The target is an SseB family protein from Micrococcaceae.

Target sequence: MSEQQPESTLGENPNEPFNDVERAIVDGAEGKLGNNDVLSKIVTSSLFFLTAEEVTDDSKVVQPLILQGPDEKPVLAVFTHPARVAQNFIDSAPYAVTISGGEALRQAEGLGVAINPGHPIGLVLDEENVKALKELLEEN

Starting antibody Fv, numbered sequentially along each chain: VH: QVQLVQSGAEVKKPGASVKVSCKASGYTFTRYSMNWVRQAPGQGLEWMGDILLKNGKTQYDKKFQGRVTMTRDTSISTAYMELSRLRSDDTAVYYCAREDINRVTPTGFDVWGQGTTVTVSS VL: DIQMTQSPSFLSASVGDRVTITCRASQGIYNALAWYQQKPEKAPKRLIYAADKSSSGVPSRFSGSGSGTEFTLTISSLQPEDFATYYCQQLFEYPYTFGQGTKLEIK

The predicted pose of the binder on its target:
Amino acid sequence: MSEQQPESTLGENPNEPFNDVERAIVDGAEGKLGNNDVLSKIVTSSLFFLTAEEVTDDSKVVQPLILQGPDEKPVLAVFTHPARVAQNFIDSAPYAVTISGGEALRQAEGLGVAINPGHPIGLVLDEENVKALKELLEEN
Amino acid sequence: QVQLVQSGAEVKKPGASVKVSCKASGYTFTRYSMNWVRQAPGQGLEWMGDILLKNGKTQYDKKFQGRVTMTRDTSISTAYMELSRLRSDDTAVYYCAREDINRVTPTGFDVWGQGTTVTVSS
Amino acid sequence: DIQMTQSPSFLSASVGDRVTITCRASQGIYNALAWYQQKPEKAPKRLIYAADKSSSGVPSRFSGSGSGTEFTLTISSLQPEDFATYYCQQLFEYPYTFGQGTKLEIK
């Protein structure tokens, strides 16, 4: 069973990776790149999370967009490119805060991390995966 | 009051280097990236690269890779672009331009410096 | 690299005319496009960003439309101060390339 979708804007390439981190995610999913190499690319890449209020140097509290992940457990939403952000997220959280993948893992206290939620070029790390990865990052 | 003020015109010989400064005022410097764009006489705009002003990370057009260095000094809200091994076809007006990197929606460059003319001649 | 092609490269029109400038990207760029106006001896000025959003202080006669690969800047009623060169720029991926420009001359 499939749903007929409205045709997208001419010239869009919805499943092409836009940058190196997306290429690594695709290569990992296709078995062309090992899990450690995909994670290493994520850790070293610039990503961003969303906020409803602009974050400035004077900001004392940062409230990133948190979504329900698998089993309704919370995940920090991060993105690899503005075009991966669904419009409904922009409507409620229009501001972007740049963060490295490694820093996103360190900041995800009690959370999973979802990269490009809702898009095929993405992945979800549950809270357990995030905890394990944070420990590996701290060992070096 | 948001403003980008660039250093003055330069005349250089082929093989020399030039360093152009861009001083920002009236806004939070590190909230933005700084882009450098040049325009040869009678020609269009050419993007050269950018620098994220908070952390200093750069991205250069491959045409300039190896010859351009973009830096900043956050204590004085100033960005710099240095172009080395100058040749006559580097004669152009060089602009700095900021981009708001805090929005998901791509904004382009909302504030530009006045431009710095660099002339490279024998 | 994404190539941005503007048409026409040169345009002559009268005060009061509706003017349309087109920008085509060599691949899809969603809405990551800005339009700039540049007058002689001056820095560019942003008119439109995200394909259709007006910059602060830009007269309402300037509007942008399009997505994907085809984008349009429209001036609904041309004024004498609108003679300038107009550039589009993609901000989808590095390098952030510009179109070659459209020079608008007022008769």

All structures and binding effects described here are computed predictions, not measurements.

What happens when the starting design, our first template, takes heavy-chain R to H at position 31 and light-chain N to K at position 31? The arginine forms a salt bridge with target E54, while the asparagine has no steady target contact.

Result: Predicted affinity decreases, and the template is kept. The mutant cannot be placed reliably on the target. A shorter, mostly uncharged histidine probably cannot maintain the salt bridge, although either mutation could be responsible.

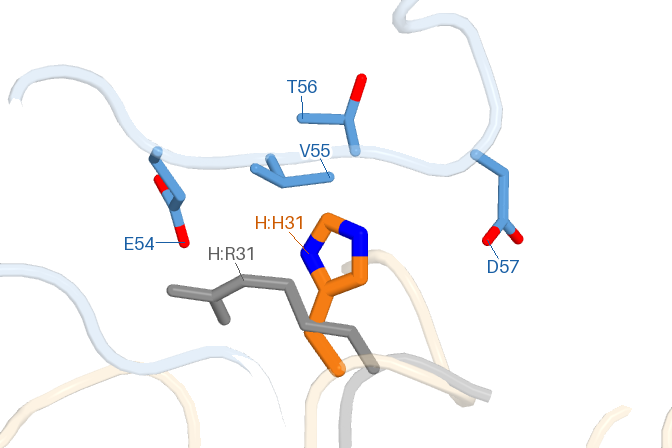
Heavy-chain R to H at position 31 near target E54 and D57, with the old side chain gray, the new one orange and target residues blue. The close-ups each come from a single predicted structure, whose polar contacts are dashed; the text goes by what most predictions agree on, which may be fewer bonds.

How does heavy-chain N to I at position 102 fare? This CDR-H3 residue makes a backbone-to-backbone hydrogen bond with target A96.

Result: The mutation is predicted to be deleterious and is dropped. Its binding mode is uncertain. Isoleucine has the same backbone groups, so its branched side chain may fit poorly in the loop as it stands.

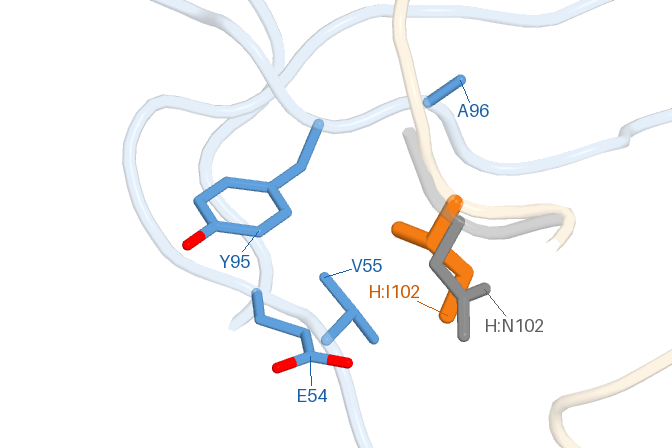
Heavy-chain N to I at position 102, overlaid on the template's pose near target E54, Y95 and A96.

What about heavy-chain V to L at position 104 with light-chain Y to M at position 30? The valine sits against target L50, P82, V85, I90 and A96, and its backbone hydrogen-bonds to that of target P94. The tyrosine rests on target A83.

Result: Computed binding goes down, so the template stands. No dependable structure emerges. Leucine may be too long for the valine's hydrophobic pocket, but its effect cannot be separated from the methionine's.

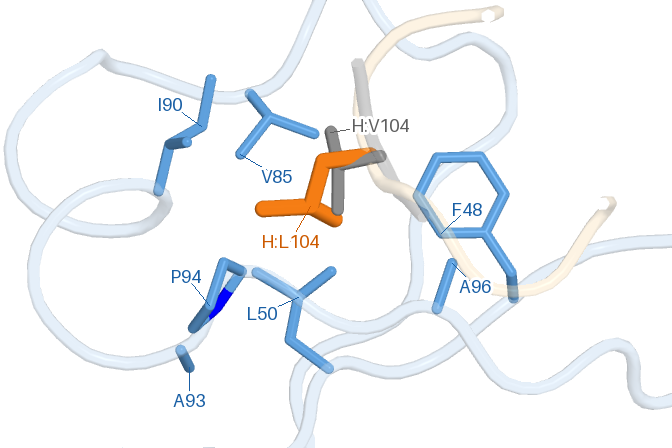
Heavy-chain V to L at position 104, overlaid on the template's pose among target L50, V85, I90 and P94.

What follows from heavy-chain R to A at position 31 and light-chain Y to K at position 30? The old residues contact target E54 and A83, respectively.

Result: This is a predicted loss, and neither mutation is kept. The complex is poorly defined. Alanine cannot form a salt bridge, and lysine brings charge to a nonpolar contact, so both may contribute.

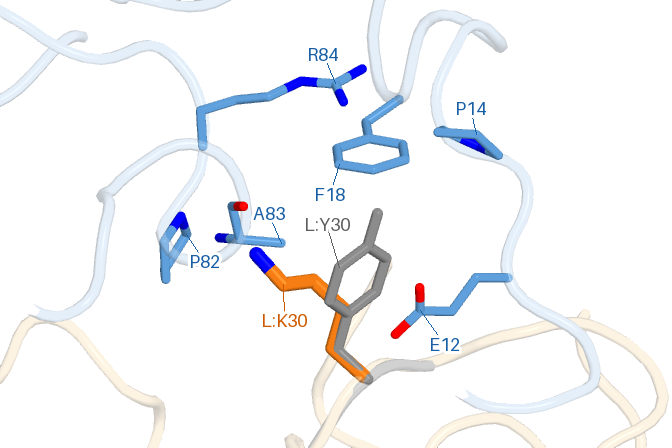
Light-chain Y to K at position 30, overlaid on the template's pose near target F18, P82 and A83.

What is the effect of heavy-chain L to N at position 52? This CDR-H2 leucine makes no consistent contact with the target.

Result: Predicted affinity increases greatly, and this mutant becomes the template. The asparagine has no steady contact either, so its contacts do not explain the gain. A small polar residue might help settle the neighbouring loops.

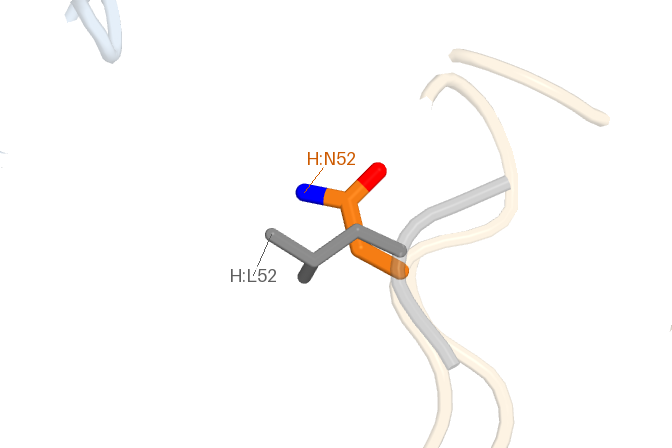
Heavy-chain L to N at position 52, with no target residue close enough to draw.

How does light-chain Y to H at position 30 compare? In the current template, this CDR-L1 tyrosine lies against target F18 and A83.

Result: Computed binding goes up, and the histidine is carried forward. It touches target A83 but no longer F18. Added contact is therefore not the explanation; perhaps the smaller ring is easier to accommodate.

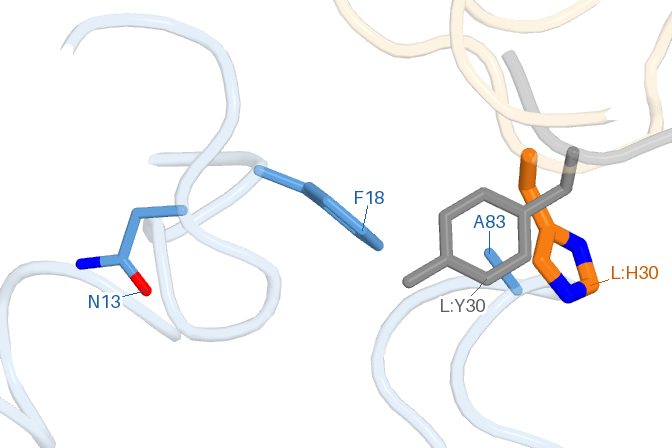
Light-chain Y to H at position 30 beside target N13, F18 and A83.

What happens with heavy-chain I to P at position 101 together with N to I at position 102? The old isoleucine has no steady target contact. The asparagine now touches and hydrogen-bonds to target E54, besides its backbone bond to target A96.

Result: The pair is predicted to be beneficial and joins the template. Heavy-chain I102 keeps the backbone bond and lies against target E54 and Y95, while the proline makes no steady contact. Since the same isoleucine was unfavorable alone, it probably depends on its surroundings. Proline may shape the loop to suit it, though the mutations adopted earlier could also matter.

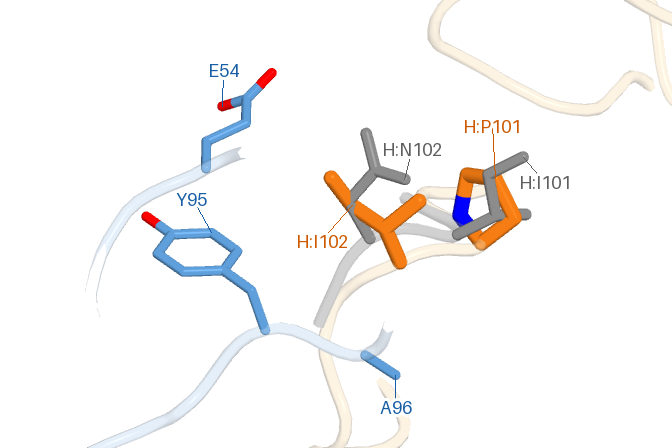
Heavy-chain I to P at position 101 and N to I at position 102 near target E54, Y95 and A96.

How does this template respond to heavy-chain V to L at position 104 and light-chain H to N at position 30? The valine nestles among target P82, V85, I90, P94 and A96, and the histidine touches target A83.

Result: Predicted affinity decreases sharply, and both mutations are discarded. No trustworthy pose is found. Leucine may again crowd the pocket, but it is again accompanied by another change.

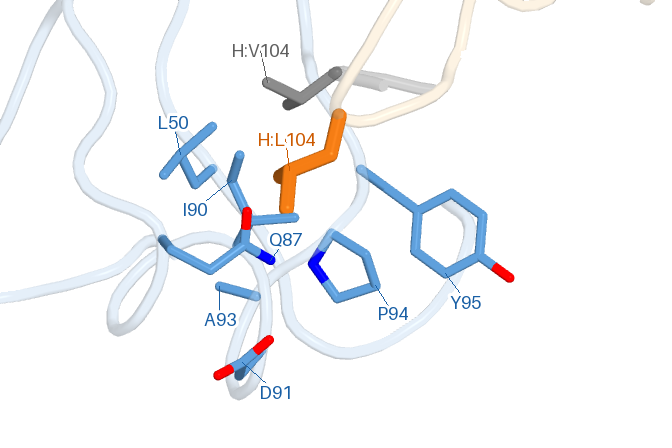
Heavy-chain V to L at position 104, overlaid on the template's pose near target L50, I90 and P94.

What does heavy-chain R to S at position 31 do alone? The arginine lies along target E54 and pairs with its charge.

Result: The mutant is expected to be a much weaker binder and is set aside. Its placement is unresolved. This single mutation shows that the position matters, probably because short, neutral serine cannot replace the salt bridge.

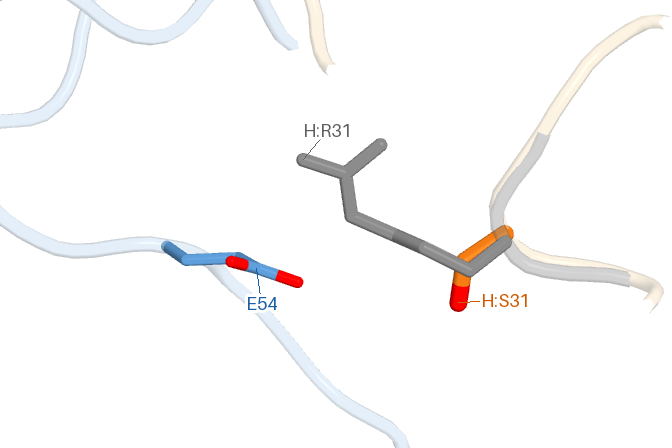
Heavy-chain R to S at position 31, overlaid on the template's pose beside target E54.

What about light-chain F to L at position 92? This CDR-L3 phenylalanine presses against target F18 and H81, with a backbone hydrogen bond to the latter.

Result: A large predicted loss leaves the template unchanged. The new contacts cannot be assigned with confidence. Leucine is also hydrophobic, which suggests that the size or flat face of the ring matters beside these aromatic target residues.

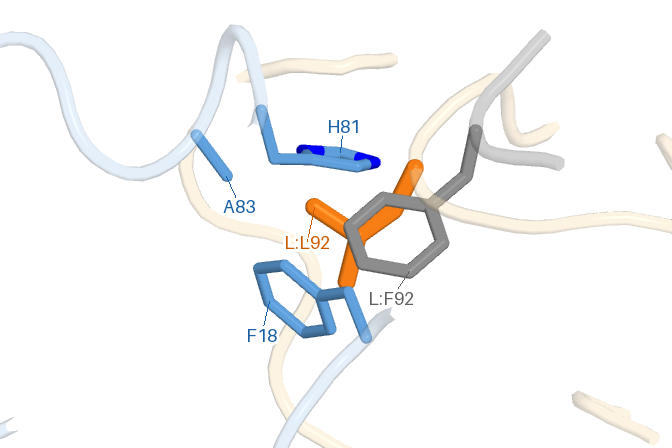
Light-chain F to L at position 92 near target F18, H81 and A83.

How does heavy-chain V to Y at position 104 fare? The valine occupies the hydrophobic pocket around target V85 and I90, with its backbone bonded to target P94.

Result: Computed binding goes down steeply, so valine stays. The mutant has no well-defined bound position. Tyrosine is probably too bulky for the pocket, in keeping with both mutants that carry leucine here.

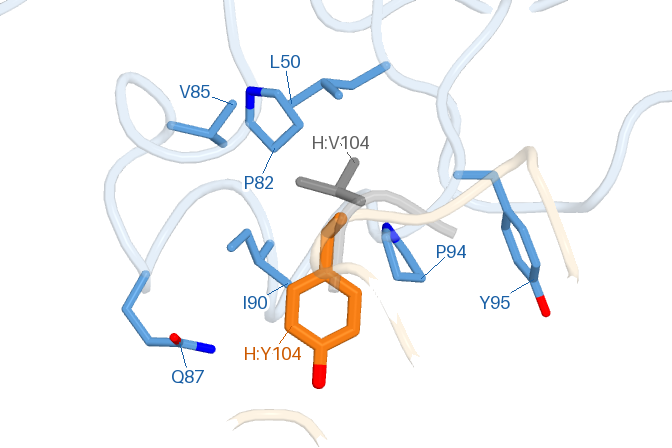
Heavy-chain V to Y at position 104, overlaid on the template's pose among target P82, V85, I90 and P94.

What comes of heavy-chain R to G at both positions 31 and 103? The first arginine pairs with target E54, and the second leans on target Y95.

Result: The combination is predicted to be strongly deleterious and is not kept. No reliable complex is obtained. Glycine removes both side chains and may loosen the loops, but each mutation's share is unknown.

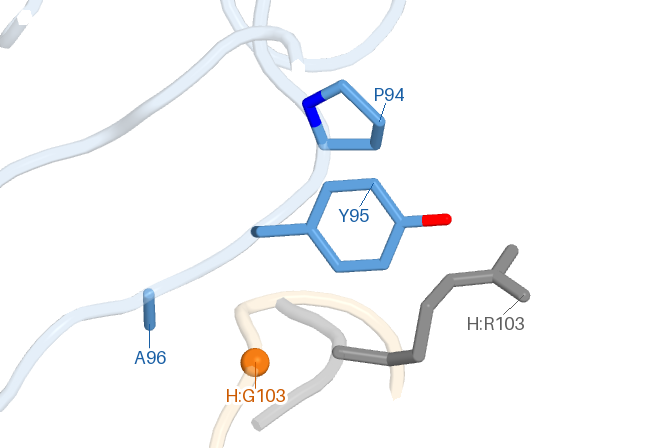
Heavy-chain R to G at position 103, overlaid on the template's pose near target P94, Y95 and A96.

What is the effect of heavy-chain I to F at position 102? The isoleucine contacts target E54 and Y95 and makes the backbone bond to target A96.

Result: Predicted affinity decreases greatly, and isoleucine is retained. Phenylalanine preserves the backbone bond but loses the packing against target E54 and Y95. Its rigid ring apparently cannot settle where the branched side chain fits.

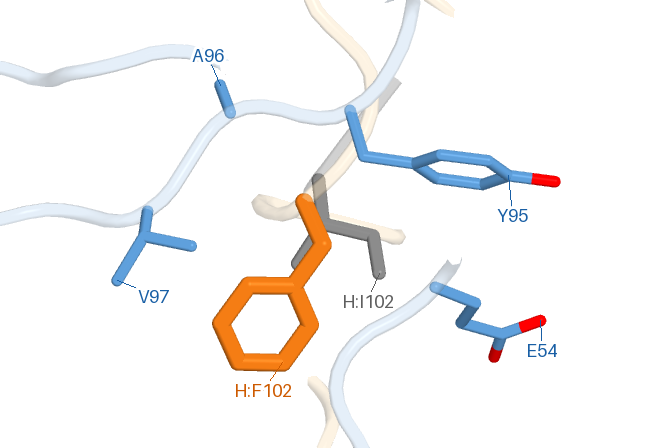
Heavy-chain I to F at position 102 near target E54, Y95 and A96.

What happens with heavy-chain R to N at position 31 and light-chain I to Q at position 29? The arginine bridges to target E54, while the isoleucine only grazes target E12.

Result: Computed binding falls far below that of the template, which is kept. The bound arrangement is unclear. Losing the positive charge is a likely cause, as with serine, though glutamine may also disturb CDR-L1.

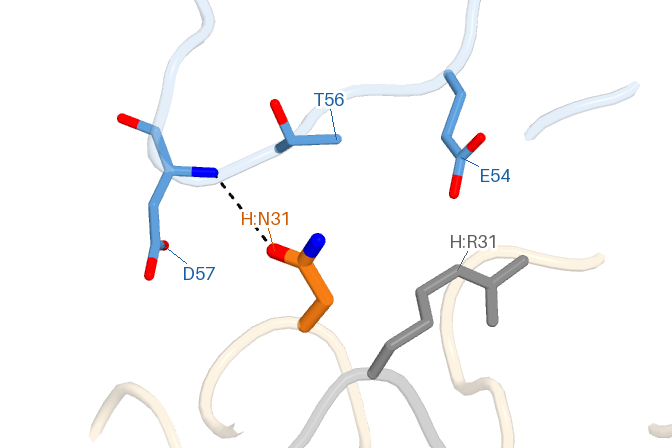
Heavy-chain R to N at position 31 near target E54, T56 and D57.

How do heavy-chain I to W at position 102 and R to F at position 103 fare together? Both old residues touch target Y95, and the isoleucine also contacts target E54 and A96.

Result: The predicted loss is large, and the template stands. The mutant cannot be positioned with confidence. Tryptophan may fit poorly, as phenylalanine seems to at the same position, but replacing the arginine could contribute too.

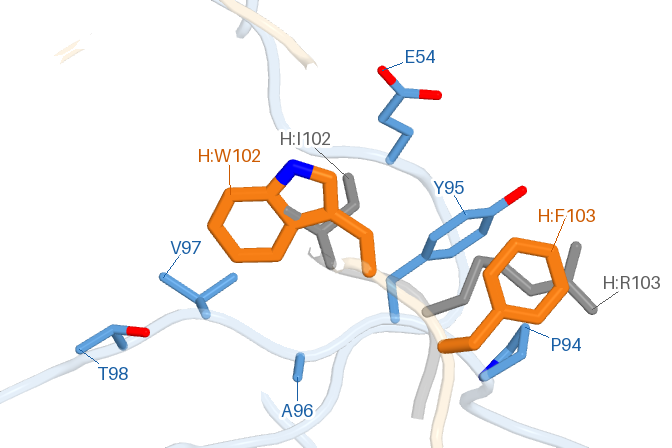
Heavy-chain I to W at position 102 and R to F at position 103, overlaid on the template's pose near target E54, Y95 and A96.

What follows from restoring two starting residues, with heavy-chain I to N at position 102 and light-chain H to Y at position 30? The isoleucine rests against target E54 and Y95, and the histidine against target A83.

Result: This mutant is expected to be a weaker binder and is not adopted. The asparagine keeps only the backbone bond to target A96, the tyrosine touches target P82 and A83, and heavy-chain D100 now lies close to target E54. Lost packing and repulsion between these acidic residues are plausible causes, although neither mutation is isolated.

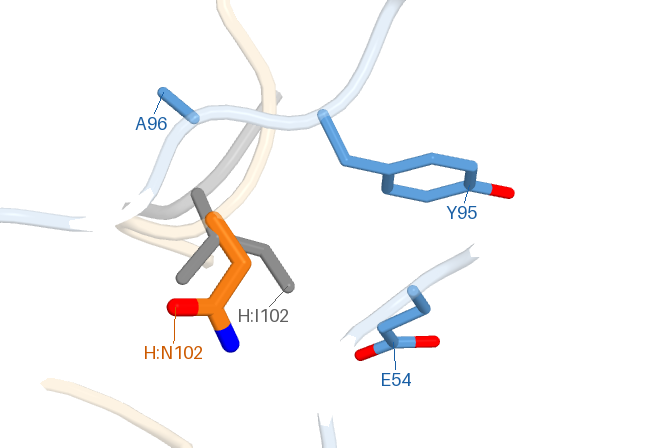
Heavy-chain I to N at position 102 near target E54, Y95 and A96.

The best design carries heavy-chain L to N at position 52, I to P at position 101 and N to I at position 102, plus light-chain Y to H at position 30. Its predicted affinity is far above that of the start, and its interface is modelled with moderate confidence.

Final sequence: VH: QVQLVQSGAEVKKPGASVKVSCKASGYTFTRYSMNWVRQAPGQGLEWMGDINLKNGKTQYDKKFQGRVTMTRDTSISTAYMELSRLRSDDTAVYYCAREDPIRVTPTGFDVWGQGTTVTVSS VL: DIQMTQSPSFLSASVGDRVTITCRASQGIHNALAWYQQKPEKAPKRLIYAADKSSSGVPSRFSGSGSGTEFTLTISSLQPEDFATYYCQQLFEYPYTFGQGTKLEIK

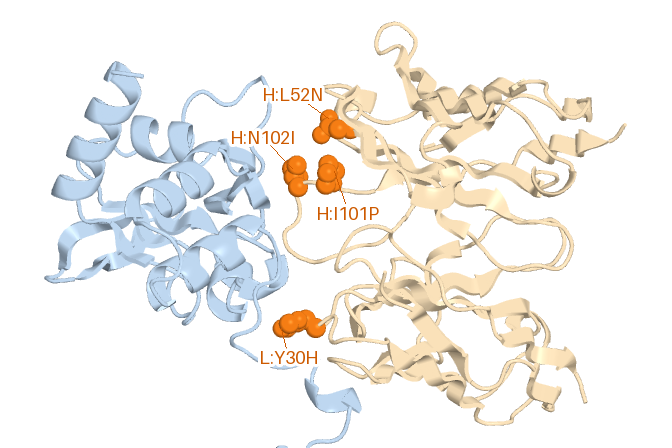
The whole final complex, with the target pale blue, the binder pale orange and side chains that differ from the start as orange spheres.

Against this target, the predictions favor a CDR-H3 whose backbone bonds to target P94 and A96 and whose side chains fit closely. That means a compact valine at heavy-chain position 104 for the hydrophobic pocket, and isoleucine at 102, accompanied by proline at 101, against target E54 and Y95. Heavy-chain R103 also rests on target Y95, though it is never changed alone.

They also favor positive charge facing the target's acidic loop: heavy-chain R31 pairs with target E54, and heavy-chain K54, which is untested, with target D57. In the light chain, they prefer aromatic F92 against target F18 and H81, and histidine over tyrosine at position 30 beside target A83. Asparagine is strongly preferred to leucine at heavy-chain position 52, despite making no steady contact.

The predictions argue against removing the charge of heavy-chain R31, enlarging heavy-chain V104, placing large aromatic residues at heavy-chain position 102, or trading the ring of light-chain F92 for leucine.